User: The target is a SET domain-containing protein from Thiolapillus brandeum, and the binder is a nanobody.

Target sequence: MHMDCMNPIFLTRDLAYRLDVRQSGIHGRGVFARQDFQTGDYIGTYWGTKAREVTPYTLHVQNEDGTLFLIEGRNLLRYINHSDDPNAEFDGIHLIARRCIVAGEEITFDYSAGEGISFTH

Starting nanobody: EVKLVESGGGLVQPGGSLRLSCAASGSIFSLYLMGWYRQTPGKQRDLVADILSNGLAEYGDSVKGRFTISRDNTKNTVYLQMNSLKPEDTAVYYCYGMLSDSGPYWGQGTQVTVSS

Folding the sequences together gives this model.
Amino acid sequence: MHMDCMNPIFLTRDLAYRLDVRQSGIHGRGVFARQDFQTGDYIGTYWGTKAREVTPYTLHVQNEDGTLFLIEGRNLLRYINHSDDPNAEFDGIHLIARRCIVAGEEITFDYSAGEGISFTH
Amino acid sequence: EVKLVESGGGLVQPGGSLRLSCAASGSIFSLYLMGWYRQTPGKQRDLVADILSNGLAEYGDSVKGRFTISRDNTKNTVYLQMNSLKPEDTAVYYCYGMLSDSGPYWGQGTQVTVSS
């Protein structure tokens, strides 16, 4: 999914209508759906500042030319947890449902999938 | 511009207590994340505790069970109750916060010294 034609949802106050941060059964805080998402649905956009070093809240983003840069997450998506069997994936900085997600379900991503979040070192 | 001002640092004996406060000014909106980092010379800042505007708190492992973070959203103020202090807790404590659309913001730091 290409986000060039969509209005990204990246501010925490806007994300909070569709997402919630709660205590996770996986690790620490986690991001939870407030609504259903269908496979391929846009969930939200990872927003932050360019980082020089890896932290627990750093997203690794791959440029078109294959080079990587780092974003230190500043919105609710910084709390998304890793799973080996995730229900979401990043397309660049945009989080997309990988399968159907029901309201109340924790949203997860596989950090080893090339465009991942560095949770803990 | 958001400014964070810490207070409550000082010298305390081992086993004692201190309460740190940090007030944010320059925004009418609550910070969605407020918290504390600490730093000793030559080391990186370490998370002590932080708290979301919904009240969900997290703590660094070394302070869990001894420190309690809380906040007053109407005053844009975060508090850190530090009990059972140890010499290892000696550091400069920095307030930290984020708005939904800007940040991070850092305070100037307040010294906490735990010594006989």
């Amino acid at each position: 999914m290409h986000m060039d034609c969509m209005n990204p949802i990246f501010l925490t106050r806007d994300l909070a209508y569709r997402l919630d941060v709660r205590q996770s059964g996986i690790h620490g805080r986690g991001v939870f759906a407030r609504q259903d998402f269908q496979t391929g649905d846009y969930i939200g956009t990872y927003w932050g500042t360019k980082a020089r070093e890896v932290t627990p809240y750093t997203l690794h983003v791959q440029n078109e030319d294959g080079t990587l840069f780092l974003i230190e997450g500043r919105n609710l998506l910084r709390y998304i947890n890793h799973s080996d069997d995730p229900n979401a994936e990043f397309d660049g900085i945009h989080l997309i449902a990988r399968r159907c997600i029901v309201a109340g379900e924790e949203i997860t991503f596989d950090y080893s999938a090339g465009e991942g979040i560095s949770f803990t070192h | 511009e958001v400014k964070l001002v810490e207070s409550g640092g000082g010298l305390v004996q081992p086993g004692g207590s201190l309460r740190l406060s940090c007030a944010a000014s320059g925004s009418i909106f609550s910070l969605y994340l407020m918290g504390w980092y600490r730093q000793t010379p030559g080391k990186q800042r370490d998370l002590v505790a932080d708290i979301l505007s919904n009240g969900l708190a997290e703590y660094g492992d070394s302070v869990k069970g001894r420190f309690t973070i809380s906040r007053d959203n109407t005053k844009n103020t975060v508090y850190l109750q530090m009990n059972s202090l140890k010499p290892e807790d000696t550091a400069v404590y920095y307030c930290y916060g984020m708005l939904s659309d800007s940040g991070p913001y850092w305070g100037q730091g307040t010294q906490v010294t735990v010594s006989s």

What is the site like?

Model: It is rich in arginine. The target's strands contribute V21, R22, Q23 and R29, its helices T12, R13, L76, R78 and Y79, and its loops L11, R74 and N75. Both chains are numbered sequentially, without an antibody scheme. All structures and outcomes here are computed, not measured in a lab.

User: What does Y32T/Y96E do to the nanobody?

Model: In CDR1, Y32 rests on target T12 and hydrogen-bonds to R74's backbone, while Y96 in CDR3 grazes R74. The pair is predicted to weaken binding greatly. No reliable pose emerges, and neither swap can be singled out.

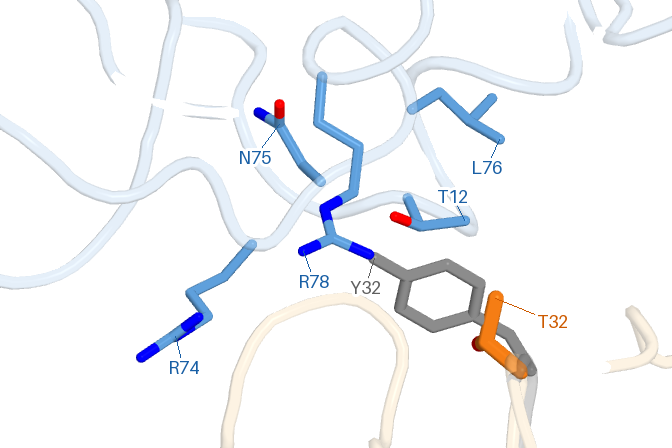
Y32T overlaid on the earlier pose near target T12 and R74, with the old side chain gray, the new one orange and target residues blue. Here and below, any dashes link polar atoms that lie close in one sampled model; the text goes by what most predictions agree on, which may be fewer bonds.

User: What about L52H?

Model: L52 in CDR2 nestles against target V21, R29 and Y79. This swap alone is predicted to weaken binding sharply. The pose becomes uncertain, but polar histidine probably suits this greasy patch poorly.

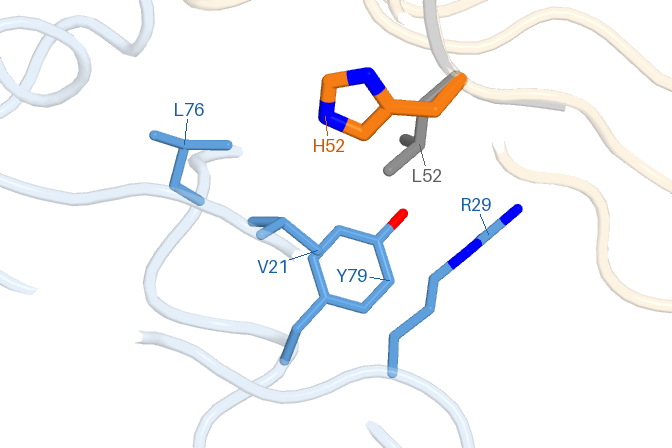
L52H overlaid on the earlier pose near target V21, R29 and Y79.

User: And D50I/Y96L/S102D?

Model: Binder D50 forms a salt bridge with target R29, Y96 brushes R74, and S102 has no lasting contact. Predicted binding weakens greatly, with no dependable pose. Losing the charge opposite R29 is a plausible cause.

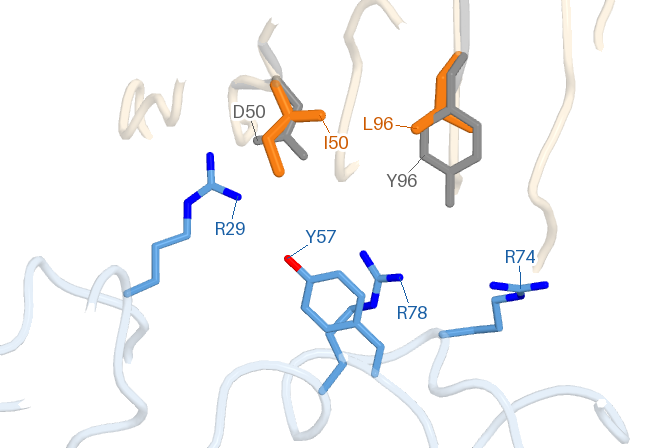
D50I/Y96L overlaid on the earlier pose near target R29 and R74.

User: How does D101N/G103V fare?

Model: In CDR3, D101 touches target L11 and pairs with R13, while G103 has no steady partner. This step is predicted to weaken binding. N101 hydrogen-bonds to the backbone of target F10 and lies against F10, L11 and W47; V103 skims T49. These contacts may not repay the lost salt bridge.

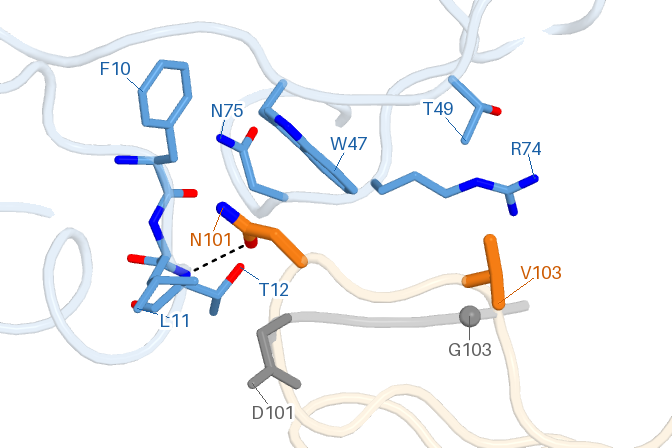
D101N/G103V beside target F10, L11, W47 and T49.

User: What happens with Y32D/P104G?

Model: Binder Y32 meets target T12 and R74, and P104 also leans on R74. Modelled binding weakens, so the starting design remains the baseline. The pose is unclear, though removing both rings may cost packing.

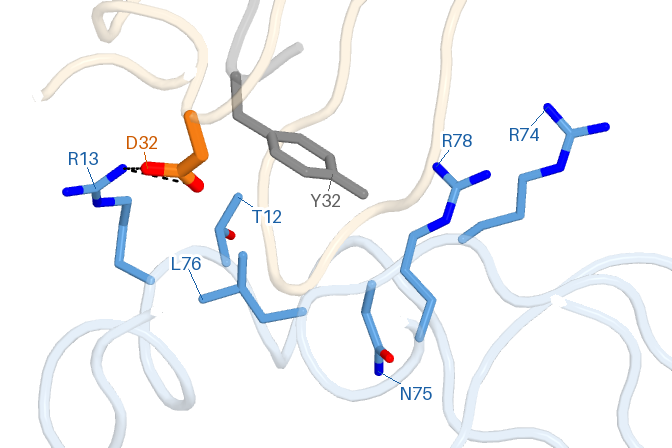
Y32D near target T12, R13 and R74.

User: And L52F/L56I?

Model: Both binder leucines contact target V21 and R29, with L52 also reaching Y79, and L56 reaching R22 and Q23. The swaps are predicted to weaken binding severely, leaving no trustworthy pose. Both replacements are hydrophobic, which suggests that shape matters here too.

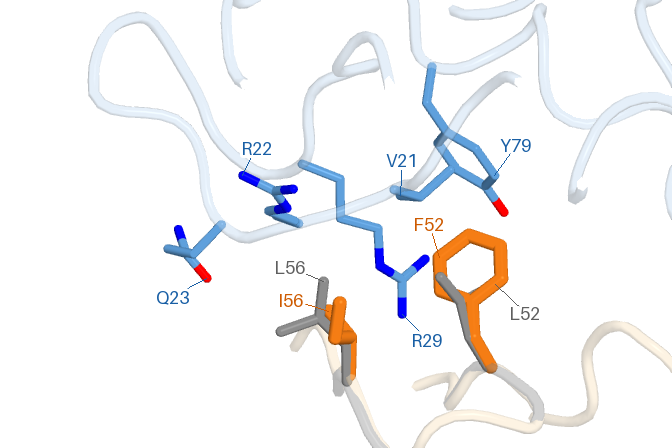
L52F/L56I overlaid on the earlier pose near target V21, R22, R29 and Y79.

User: What does A57P/S100D do?

Model: Binder A57 only grazes target R29, while S100 sits against T12 and R13. This step is predicted to strengthen binding and becomes the baseline. D100 touches target L11 and hydrogen-bonds to both the side chain and backbone of T12, whereas P57 stays peripheral. Binder G103 gains a hydrogen bond to R74, while E58 loses one to R29 and P104 loses its packing on R74. Aspartate, a good hydrogen-bond acceptor, probably helps, though proline may also stiffen CDR2.

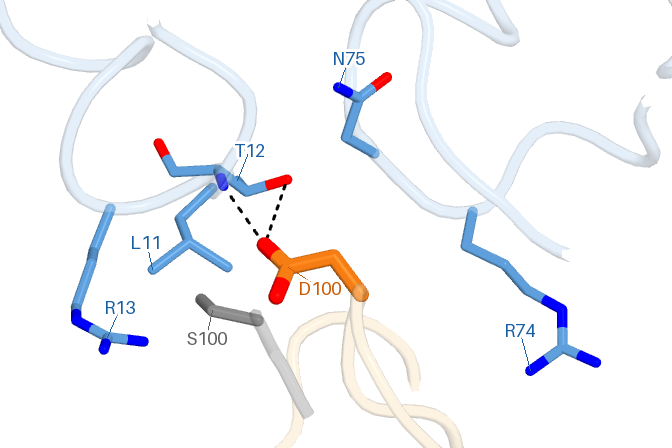
S100D beside target L11, T12 and R13.

User: What about D100V from there?

Model: Binder D100 holds those hydrogen bonds to target T12. Valine is predicted to weaken binding greatly. No clear pose results, plausibly because its side chain offers neither hydrogen bonds nor charge.

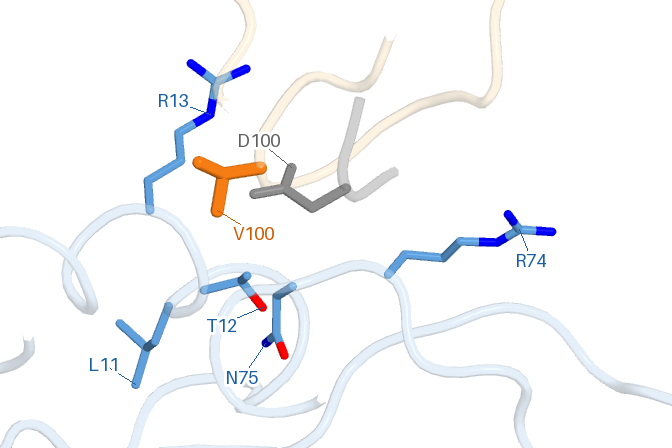
D100V near target L11, T12 and R13.

User: And Y32F?

Model: In the baseline, binder Y32 lies against target T12, L76 and Y79, without its earlier hydrogen bond. Removing the hydroxyl is predicted to strengthen binding, and the swap is kept. F32 retains those contacts and adds N75, so a less polar ring seems to settle better here.

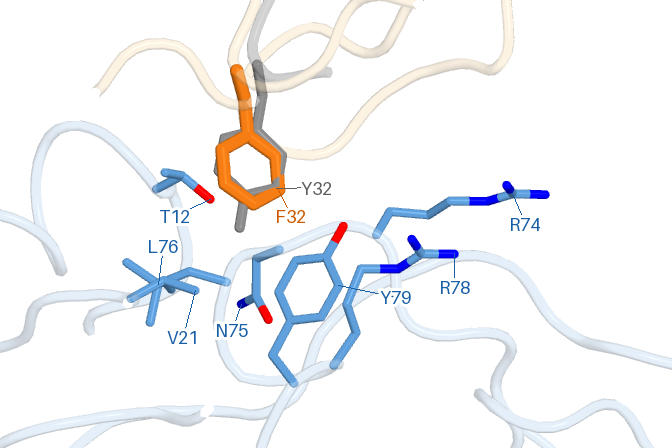
Y32F beside target T12, N75, L76 and Y79.

User: How does L33E/I51D fare?

Model: Binder L33 lightly touches target R29, R78 and Y79, and I51 grazes R29. Predicted binding weakens sharply. E33 gains a salt bridge to R78 and a hydrogen bond to Y79, but D51 adds nothing, and binder F32, D100 and D101 each lose a contact. Burying new charges may cost more than the bonds return.

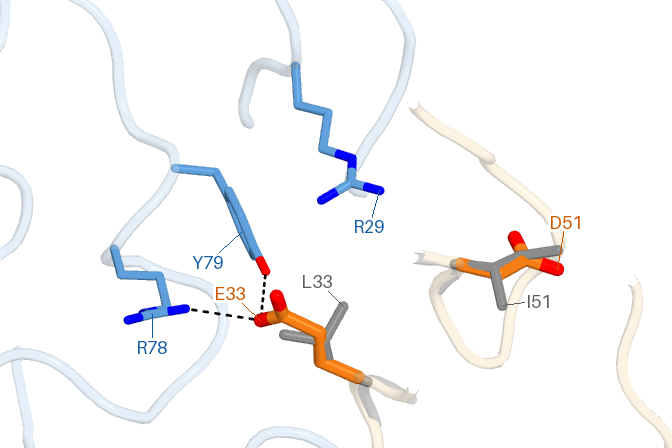
L33E/I51D near target R29, R78 and Y79.

User: What about L52V/L56V/L99W?

Model: Binder L52 covers target V21, R29 and Y79, L56 lies along R22, Q23 and R29, and L99 skims R74. Together the swaps are predicted to weaken binding greatly. V56 keeps its partners and W99 has no stable one, while V52 reaches only R29. Valine may be too short at 52, although this step cannot isolate that.

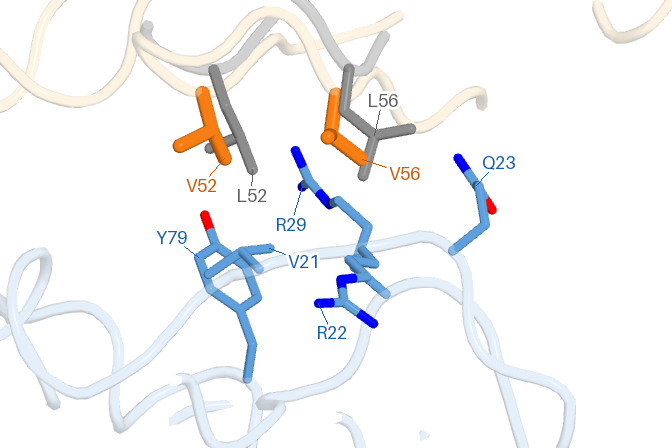
L52V/L56V near target V21, R22, Q23, R29 and Y79.

User: And F29S/F32Y/D100S?

Model: Binder F29 rests on target R13, F32 fills the patch around L76, and D100 now bonds to T12 and forms a salt bridge with R13. The step is predicted to weaken binding. S29 loses contact, Y32 returns to T12 and the R74 backbone, and S100 merely touches R13. Reduced aromatic packing and the missing charge probably both contribute.

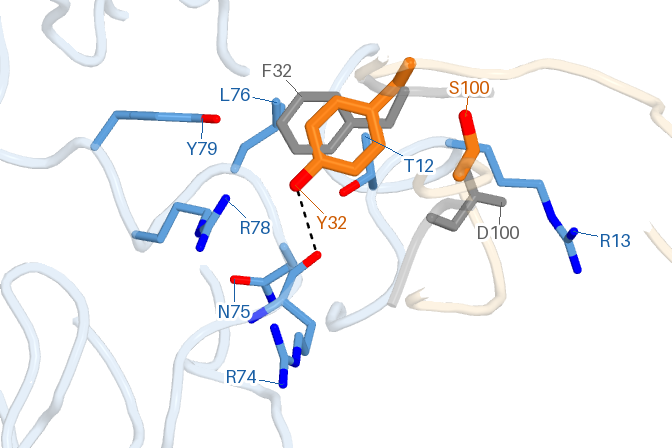
F32Y/D100S near target T12, R13, R74 and L76.

User: What does N54F/L99W/P104S do?

Model: Binder N54 hydrogen-bonds to the backbone of target V21, while L99 and P104 just brush R74. Computed binding weakens severely. All three replacements make only faint contact, and binder D100 loses its bonds to T12 and R13. Phenylalanine's inability to replace the N54 hydrogen bond may be part of the reason.

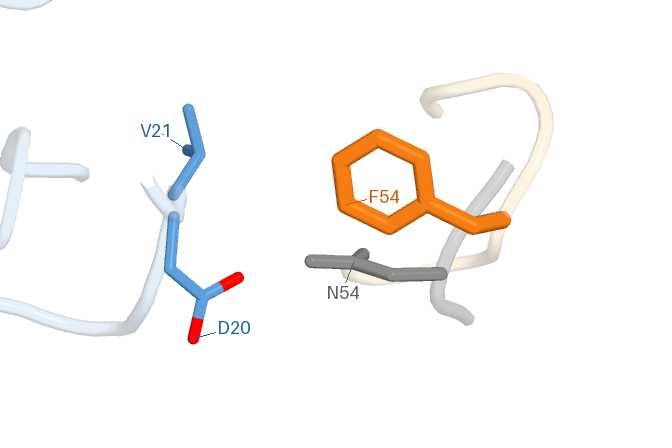
N54F near target D20 and V21.

User: And L56I/P57V?

Model: Binder L56 lines target R22, Q23 and R29, bonding to R29 through its own backbone, and P57 scarcely meets R29. This pair is predicted to weaken binding greatly, with no reliable pose. Two adjacent beta-branched residues might distort CDR2.

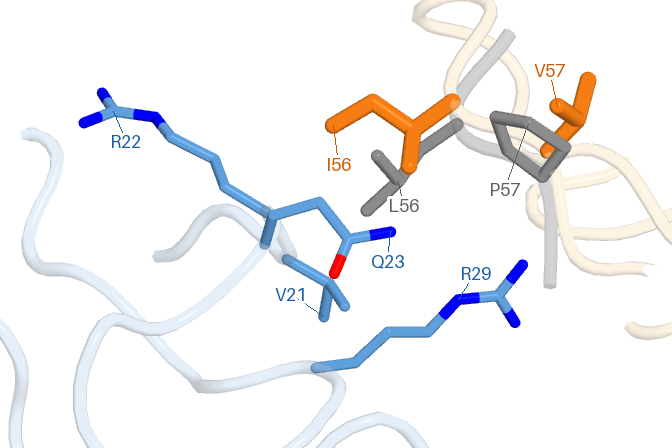
L56I/P57V near target R22, Q23 and R29.

User: How about F29T/I51Y/G103P?

Model: Binder F29 contacts target R13, I51 grazes target R29, and the G103 backbone hydrogen-bonds to R74. A large weakening of binding is predicted. Without a dependable pose, the contacts cannot say why.

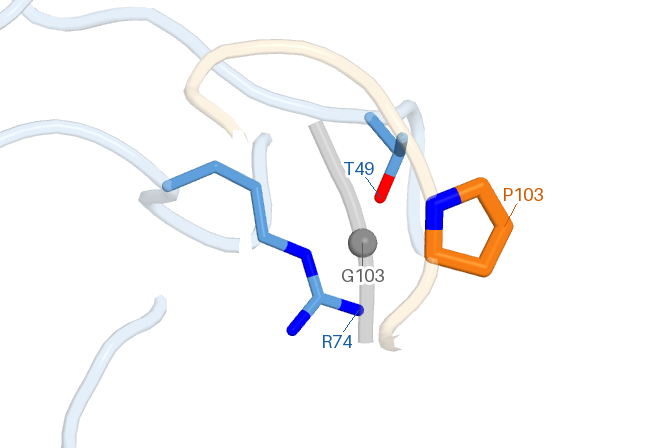
G103P near target T49 and R74.

User: What happens with S30N/M98F/G103P?

Model: Binder S30 has no steady partner, M98 lies against target R74 and R78, and G103 has that bond to R74. The combination is predicted to strengthen binding and becomes the baseline. N30 stays free, F98 contacts both arginines, and P103 skims T49. Among other shifts, binder N54 gains a hydrogen bond to target D20. An aromatic face may suit arginines better than methionine does, but no swap is isolated. Proline at 103 is evidently tolerated in this company.

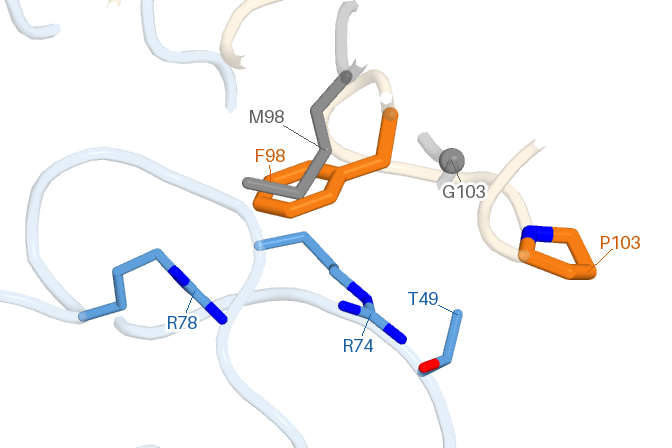
M98F/G103P beside target T49, R74 and R78.

User: And D50Q/P57A/P103V?

Model: Binder D50 pairs with target R29, while P57 and P103 lightly touch R29 and T49 respectively. The step is predicted to weaken binding greatly, and the pose is unresolved. As with D50I, losing the acid is a likely factor, though other swaps again accompany it.

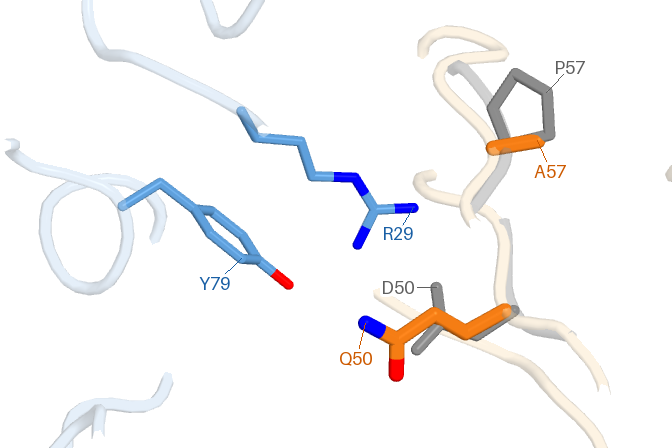
D50Q/P57A overlaid on the earlier pose near target R29 and Y79.

User: Which design comes out best?

Model: The one carrying S30N/Y32F/A57P/M98F/S100D/G103P. Its predicted binding is far stronger than the starting design's, with moderate confidence in the modelled interface.

Final sequence: EVKLVESGGGLVQPGGSLRLSCAASGSIFNLFLMGWYRQTPGKQRDLVADILSNGLPEYGDSVKGRFTISRDNTKNTVYLQMNSLKPEDTAVYYCYGFLDDSPPYWGQGTQVTVSS

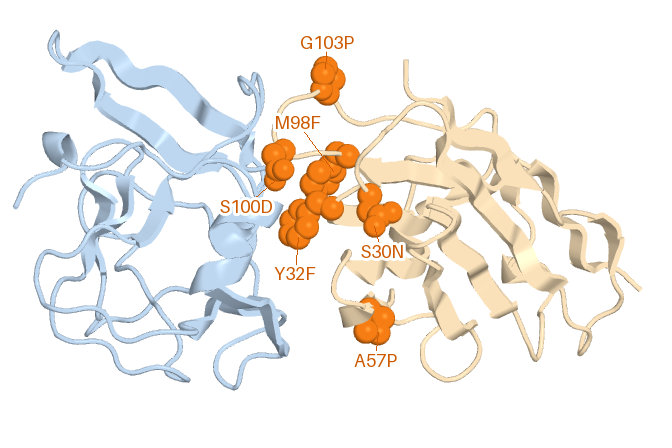
The final complex, with the target pale blue, the binder pale orange and side chains that differ from the start as orange spheres.

User: What does this target want from a binder?

Model: The predictions favor a CDR2 that meets target R29 with the acids D50 and E58, fits L52 and L56 around target V21, and uses polar N54 to hydrogen-bond to D20 and V21. In CDR1, they favor a nonpolar ring at 32 against target L76 and Y79, with F29 on R13. In CDR3, they favor aspartate at 100 beside target T12 and, less certainly, phenylalanine at 98 against R74 and R78.

The clearest evidence, from single swaps, concerns binder positions 32, 52 and 100. The predictions argue against a hydrophobic side chain like valine at 100 and against replacing L52. Combined swaps also suggest keeping D50, N54 and L56, and avoiding acids at 33 and 51 despite the nearby arginines.